# Shaping a minibinder for a Sphingobacterium response regulator

The target is a response regulator transcription factor from Sphingobacterium, or possibly one domain of it. Its binding site includes a loop of Phe44, Leu45 and Ser46, the helix that follows with Pro47, His48, His53 and Lys56, and Arg22 and Glu25 on another helix.

Target sequence: MCSKFERILSTSNKKIKTFTPREIEVLQYFSEGYSVAETASKTFLSPHTVVAHRRKMMAKAECQTIGQMLKYAREHNLI

The starting design is a helical minibinder of 73 residues: MSLLEFLGISPEEDPRAARMARENLEASVELLRNGGDVEEASRRDLEEGPEQMREIFRRTYEYFLRNKERLLQ

Backbone model:
Amino acid sequence: MCSKFERILSTSNKKIKTFTPREIEVLQYFSEGYSVAETASKTFLSPHTVVAHRRKMMAKAECQTIGQMLKYAREHNLI
Amino acid sequence: MSLLEFLGISPEEDPRAARMARENLEASVELLRNGGDVEEASRRDLEEGPEQMREIFRRTYEYFLRNKERLLQ
């Protein structure tokens, strides 16, 4: 499912688009084990904005869990 | 009236608060468009969000409620 993250900026409409800089920032905090609330404080976002970014990233990646997404991101040097 | 005028925030004097408020409003509009529960999301912001910003989140939710039909267009 997450194999479609391999592309950089020129991703086609049938492939996973690259994460925005804001989404990557949020992903990095989750990779470090921070909660939604802790991530919100560090990024200066509201908690539901953090959740919205996570949902969008998981949808782009077609992943079912954040753990699957983090594994893929590390394998492709996105984080 | 714009969100920042409603809040009484100058983006030049407090750009972080202005960004947080705008991003919070955008997330609320997006959640509503996706059929989500904005009231519950706002409750979480007030309970779990950065303490110093919770009043801004509360007032941004008031603005959202007053303007949601316009914001969805």
């Amino acid at each position: 499912m997450c194999s479609k993250f391999e592309r950089i900026l020129s991703t086609s409409n049938k492939k996973i688009k690259t994460f925005t800089p804001r989404e990557i920032e949020v992903l990095q905090y989750f990779s470090e084990g921070y909660s939604v609330a802790e991530t919100a404080s560090k990024t200066f976002l509201s908690p539901h904005t953090v959740v919205a970014h996570r949902r969008k990233m998981m949808a782009k990646a077609e992943c079912q869990t954040i753990g699957q997404m983090l594994k893929y991101a590390r394998e492709h040097n996105l984080i | 009236m714009s969100l920042l005028e409603f809040l009484g925030i100058s983006p030049e004097e407090d750009p972080r608060a202005a960004r947080m408020a705008r991003e919070n409003l955008e997330a609320s509009v997006e959640l509503l468009r996706n059929g989500g529960d904005v009231e519950e999301a706002s409750r979480r912001d007030l309970e779990e969000g950065p303490e110093q910003m919770r009043e801004i989140f509360r007032r941004t939710y008031e603005y959202f409620l007053r303007n949601k039909e316009r914001l969805l267009q």

Every structure and binding outcome here comes from prediction, and none has been measured. Each trial makes one replacement in the best design so far and is judged against that design.

## Helices 2 and 4 along the target's loop

The binder's Asn24, in helix 2, hydrogen-bonds to the target's Ser46. Does Asn24Leu enhance affinity, reduce it or leave it alone? It enhances predicted affinity, and we keep it. Leucine lies against the target's Ser46 and His48, and the binder's Asp45 picks up a hydrogen bond to Ser46. A nonpolar side chain probably fits well here while another residue serves the hydroxyl.

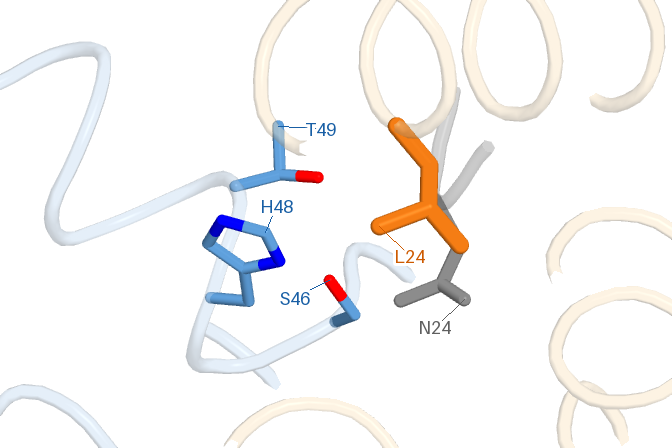
Asn24Leu near the target's Ser46, His48 and Thr49, with the old side chain gray, the new one orange and target residues blue. Throughout, dashed lines are the polar contacts of just the one model drawn; the description keeps to bonds found in a majority of the models.

The binder's Glu23 leans on the target's Arg22 and forms a salt bridge with it. If we introduce Glu23Pro, does binding go down? Yes, it is predicted to drop. Proline still touches Arg22 but cannot pair with its charge, and the binder's Tyr61 loses a hydrogen bond to the target's His48. The missing charge is a likely cause, and proline may also strain the helix.

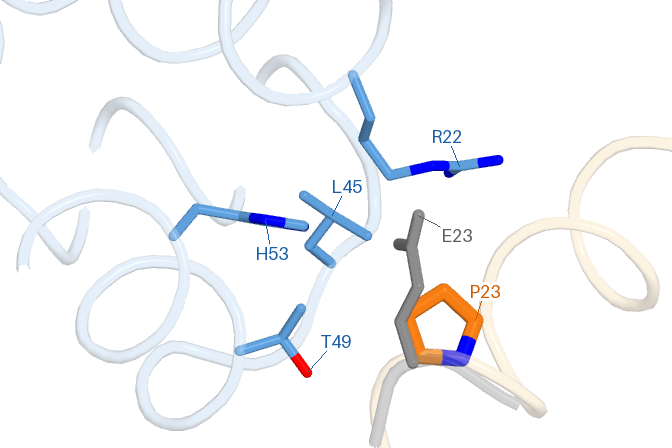
Glu23Pro with the target's Arg22, Leu45, Thr49 and His53.

In helix 4, the binder's Phe57 covers the target's Leu45 and Ser46. Should we worry about Phe57Trp? Yes, binding is predicted to worsen. Tryptophan keeps both contacts and reaches the target's Pro47, but the binder's Pro50 and Gln52 lose the target's Ala40 and Phe44, respectively. The larger ring may push its neighbours away.

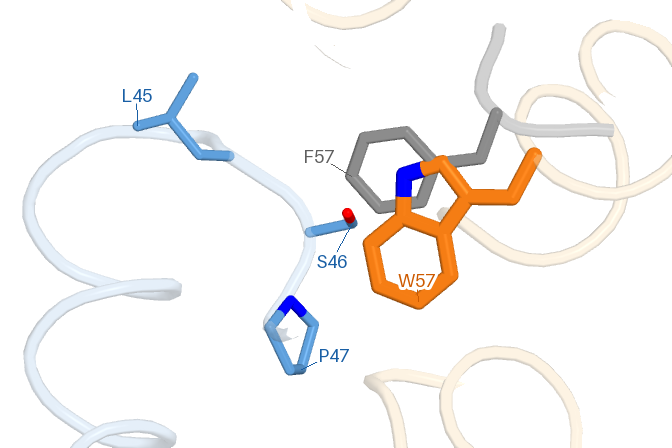
Phe57Trp with the target's Leu45, Ser46 and Pro47.

The binder's Leu24 sits against the target's Ser46 and His48. Would Leu24Gln bind more tightly or more loosely? More loosely, by prediction. Glutamine touches the same residues and hydrogen bonds to His48 appear elsewhere, but the binder's Ala27 and Leu31 no longer rest on that histidine. With both asparagine and glutamine trailing leucine, this spot seems to prefer a nonpolar side chain.

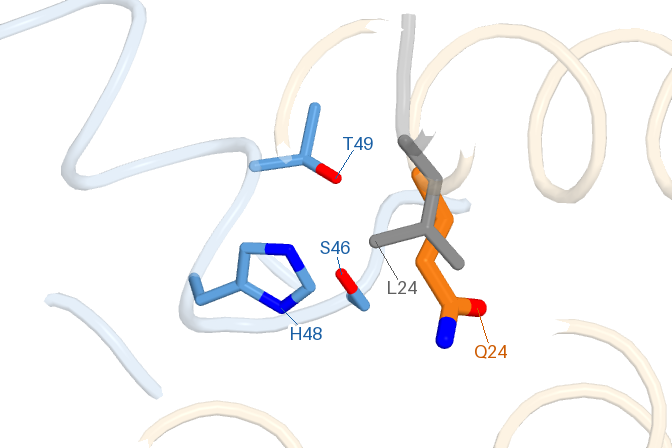
Leu24Gln with the target's Ser46, His48 and Thr49.

The binder's Ser28 now only grazes the target's His48. Is Ser28Thr harmful or helpful? Helpful in the prediction, so it is carried forward. Residue 28 gains a backbone hydrogen bond with His48. Serine has the same backbone, so threonine's extra methyl group may act indirectly, by adjusting how the helix sits.

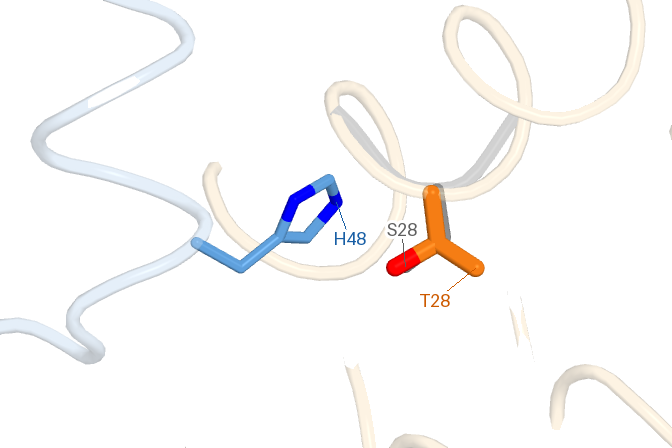
Ser28Thr with the target's His48.

The binder's Met20, in helix 2, rests on the target's Phe44. How should we classify Met20Ile? As predicted to enhance affinity, and it stays. Isoleucine touches both Phe44 and Leu45 of the target. The binder's Arg16 gains a hydrogen bond to the backbone of the target's Thr43, though Pro50 loses the target's Ser41. A stiffer, branched side chain plausibly suits this greasy patch.

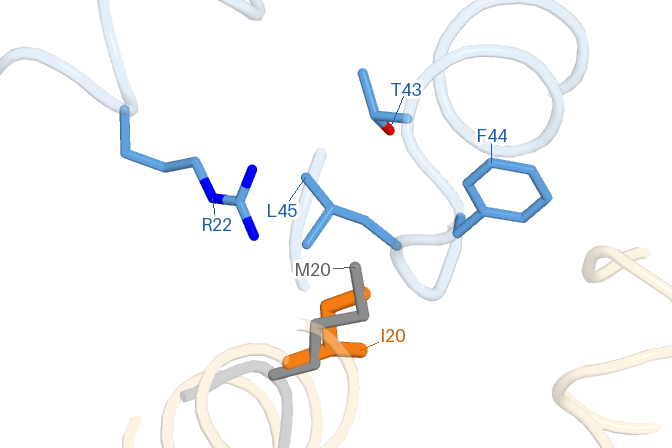
Met20Ile with the target's Arg22, Thr43, Phe44 and Leu45.

## Helix 3 and the adjoining loop

The binder's Gly49, in the loop after helix 3, just brushes the target's Pro47. If we try Gly49Leu, does binding fall? Yes, the prediction falls steeply, and the binder cannot be placed with confidence. That leaves no contacts to interpret. The loop may need glycine's backbone freedom, or there may be no room for leucine.

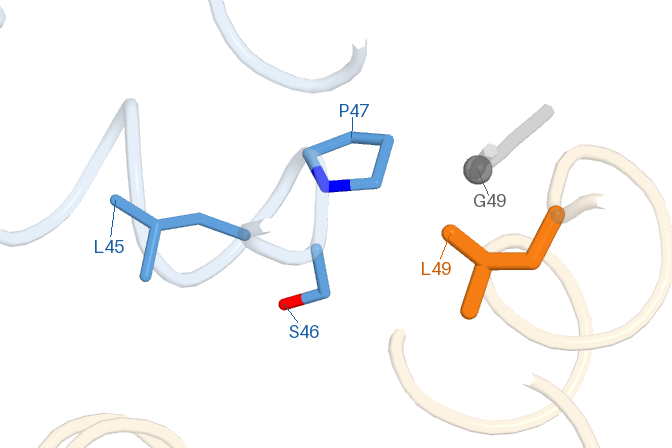
Gly49Leu with the target's Leu45, Ser46 and Pro47.

The binder's Asp45, in helix 3, nestles against the target's Ser46 and hydrogen-bonds both to it and to the backbone of the target's His48. Might Asp45Leu wreck binding? Yes, it is predicted to be far worse, with no reliable arrangement of the complex. Leucine's side chain cannot make hydrogen bonds, so it would probably leave those polar groups without a partner.

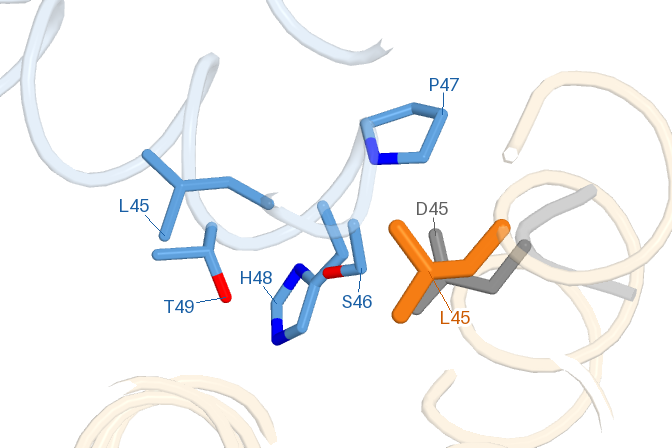
Asp45Leu laid onto the earlier design's pose, with the target's Leu45, Ser46, Pro47, His48 and Thr49.

Starting from the same aspartate and its bonds to the target's Ser46 and His48, would Asp45Gln bind more tightly or more loosely? Far more loosely, the prediction says, and again the placement is uncertain. Glutamine can form hydrogen bonds, but it is longer and uncharged. Polarity alone seems insufficient, and the site likely needs aspartate's short reach, its charge or both.

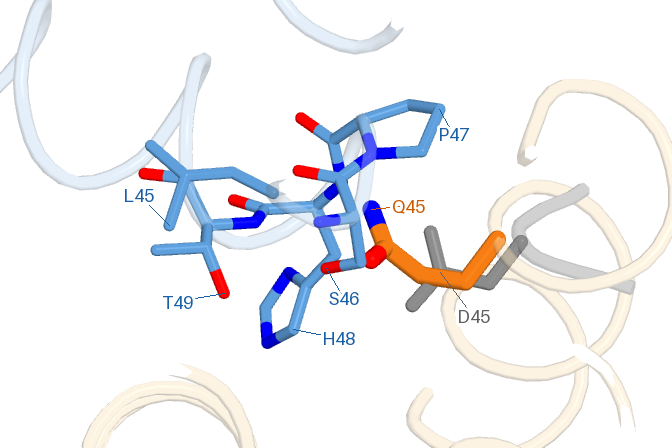
Asp45Gln laid onto the earlier design's pose, with the target's Leu45, Ser46, Pro47, His48 and Thr49.

## Around the target's Arg22 and its loop

The binder's Arg19, in helix 2, holds a positive charge close to the target's Arg22. Does Arg19Gln help or harm the complex? It is predicted to help, and we keep it. Glutamine makes only faint contact with Arg22, so relief from repulsion is the likely benefit. The binder's Glu23 also gains a hydrogen bond to the target's His53, while Arg16 leaves the target's Phe44.

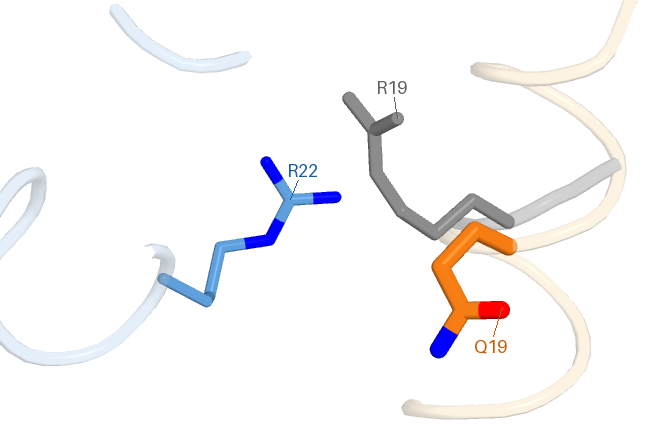
Arg19Gln with the target's Arg22.

The binder's Met53, in helix 4, lies against the target's Phe44. Is Met53His enhancing, reducing or neutral? It greatly reduces predicted affinity. Histidine still meets Phe44, but the binder's Ile20, Glu23 and Leu24 lose their respective contacts with the target's Leu45, His53 and Ser46. A rigid, polar ring may fit poorly where methionine can bend, disturbing helix 2 as well.

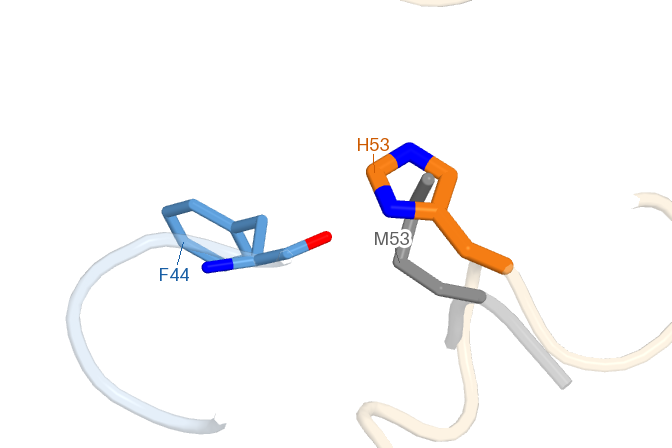
Met53His with the target's Phe44.

The binder's Asp45 still bonds to the target's Ser46 and the backbone of His48. If we repeat Asp45Leu with Gln19 in place, does binding go down? Yes, it is predicted to drop sharply, again without a trustworthy structure. The improvement near the target's Arg22 apparently cannot make up for losing the aspartate.

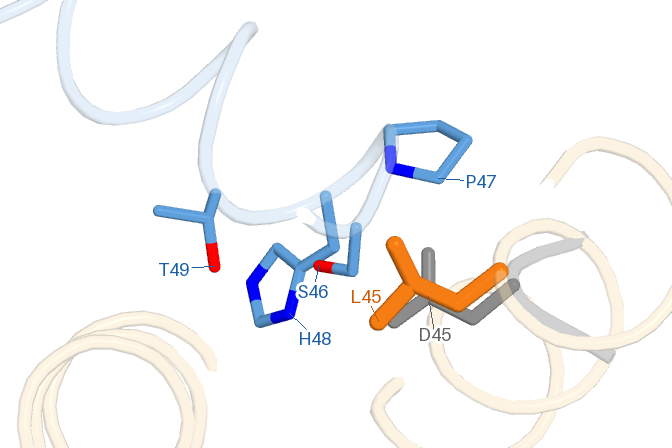
Asp45Leu laid onto the earlier design's pose, with the target's Ser46, Pro47, His48 and Thr49.

The binder's Glu23 now has both its salt bridge to the target's Arg22 and a hydrogen bond to the target's His53. Should Glu23Lys concern us? Yes, binding is predicted to become much worse. Lysine loses both partners and only skims the target's Thr49. Reversing the charge probably turns attraction to Arg22 into repulsion.

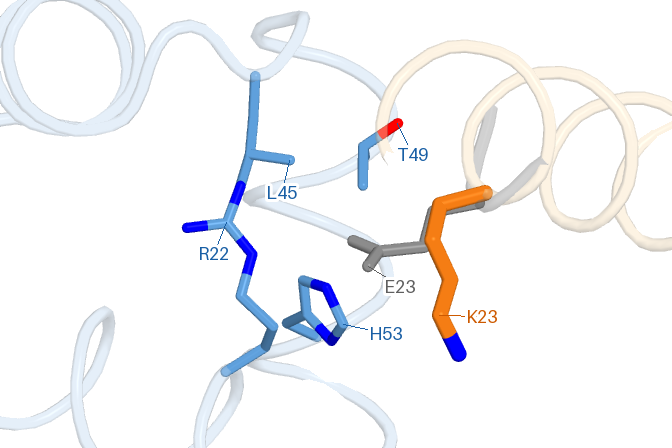
Glu23Lys with the target's Arg22, Leu45, Thr49 and His53.

What if that glutamate, paired with the target's Arg22 and His53, gives way to a neutral residue: is Glu23Ile tighter or looser? Much looser in the prediction, with no dependable placement of the binder. Proline, lysine and isoleucine all lack the negative charge, which suggests that the charge is what this position needs.

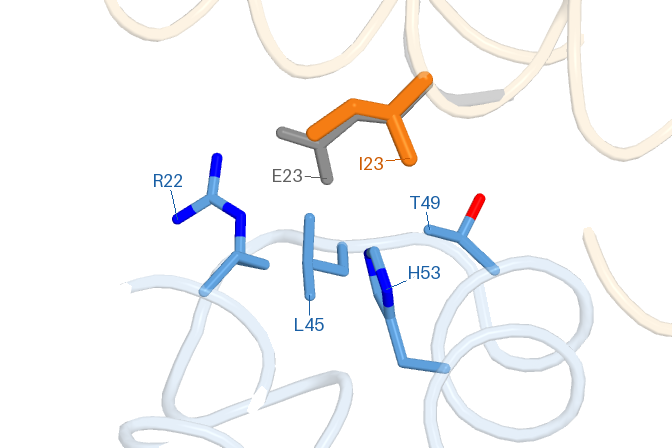
Glu23Ile laid onto the earlier design's pose, with the target's Arg22, Leu45, Thr49 and His53.

## Side chains facing His48 and the target's loop

The binder's Ala27, in helix 2, rests on the target's His48 and shares a backbone hydrogen bond with it. Is Ala27Gly helpful or harmful? Very harmful, as modelled. The hydrogen bond survives, but the close fit against His48 disappears with the methyl group. That small contact probably matters, and glycine may also loosen the helix.

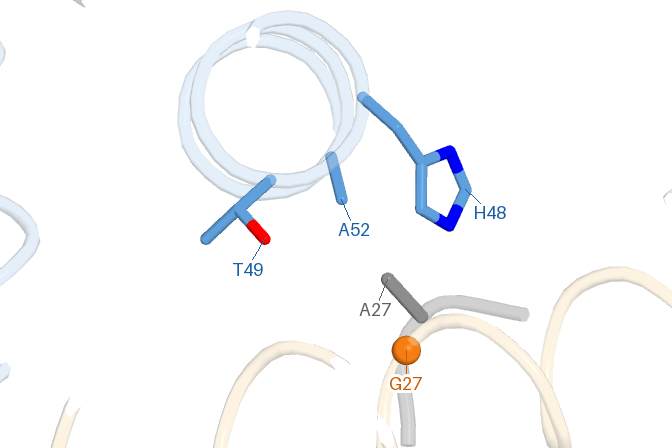
Ala27Gly with the target's His48, Thr49 and Ala52.

The binder's Phe57 still spans the target's Leu45 and Ser46. Does Phe57Leu raise affinity, lower it or change nothing? It lowers predicted affinity a great deal. Leucine reaches only Ser46, and the binder's Arg16 shifts onto the target's Phe44, giving up its bonds to the target's Glu25 and Thr43. Since larger and smaller side chains both do worse, phenylalanine seems to match the space.

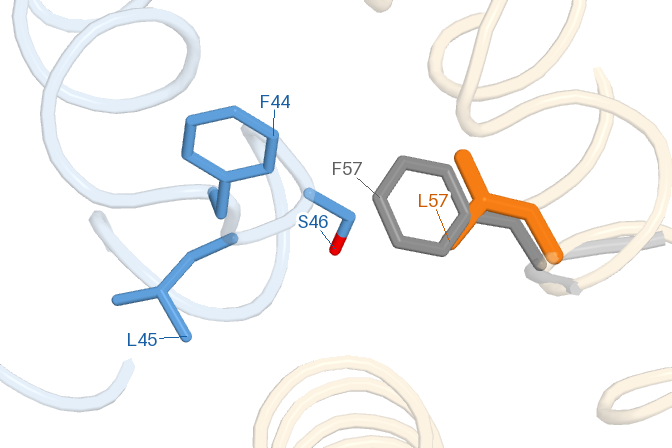
Phe57Leu with the target's Phe44, Leu45 and Ser46.

The binder's Pro50, in the loop before helix 4, touches the target's Ala40, Phe44 and Leu45. If we introduce Pro50Leu, does binding weaken? Yes, it is expected to weaken. Leucine keeps only Phe44, which the binder's Gln52 loses, and the binder's Glu23 parts from the target's His53. Proline's compact ring probably both fits this surface and steadies the loop.

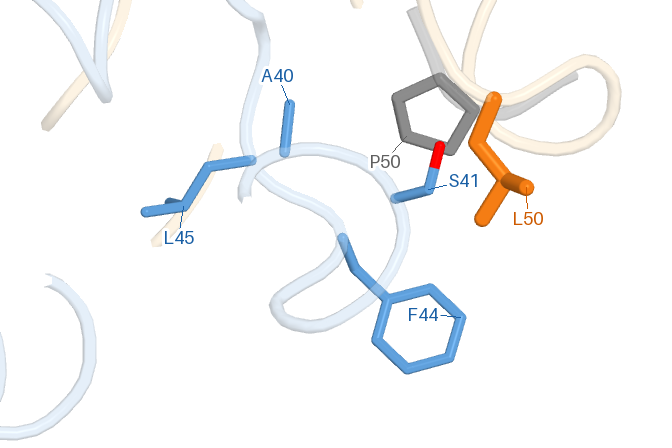
Pro50Leu with the target's Ala40, Ser41, Phe44 and Leu45.

## The interface as a whole

The best design overall carries Arg19Gln/Met20Ile/Leu24 in place of Asn24/Ser28Thr, all in helix 2. It is predicted to bind far better than the starting design, with a confidently modelled interface.

Its sequence is: MSLLEFLGISPEEDPRAAQIARELLEATVELLRNGGDVEEASRRDLEEGPEQMREIFRRTYEYFLRNKERLLQ

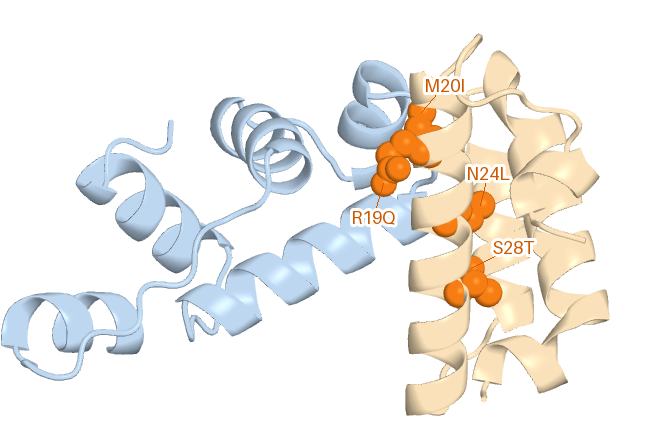
The whole final complex, with the target pale blue, the binder pale orange and side chains that differ from the start as orange spheres.

What does this target want from a binder? Around its Phe44, Leu45 and Ser46, the predictions favor nonpolar side chains of the right shape: the binder's Ile20, Leu24, Pro50, Met53 and Phe57. Beside the target's His48, they favor alanine at binder position 27 and threonine at 28.

They also favor well-placed acids, with the binder's Asp45 bonding to the target's Ser46 and His48 backbone, and Glu23 pairing with the target's Arg22 and His53. The binder's Arg16 reaches the target's Glu25, and Glu26 and Glu30 reach its Lys56, though no trial tests these positions.

The predictions argue against losing Asp45 or Glu23, and against positive charge at binder positions 19 and 23. They also discourage polar side chains at 24 and 53, glycine at 27, bulk in place of Gly49, and a larger or smaller side chain in place of Phe57.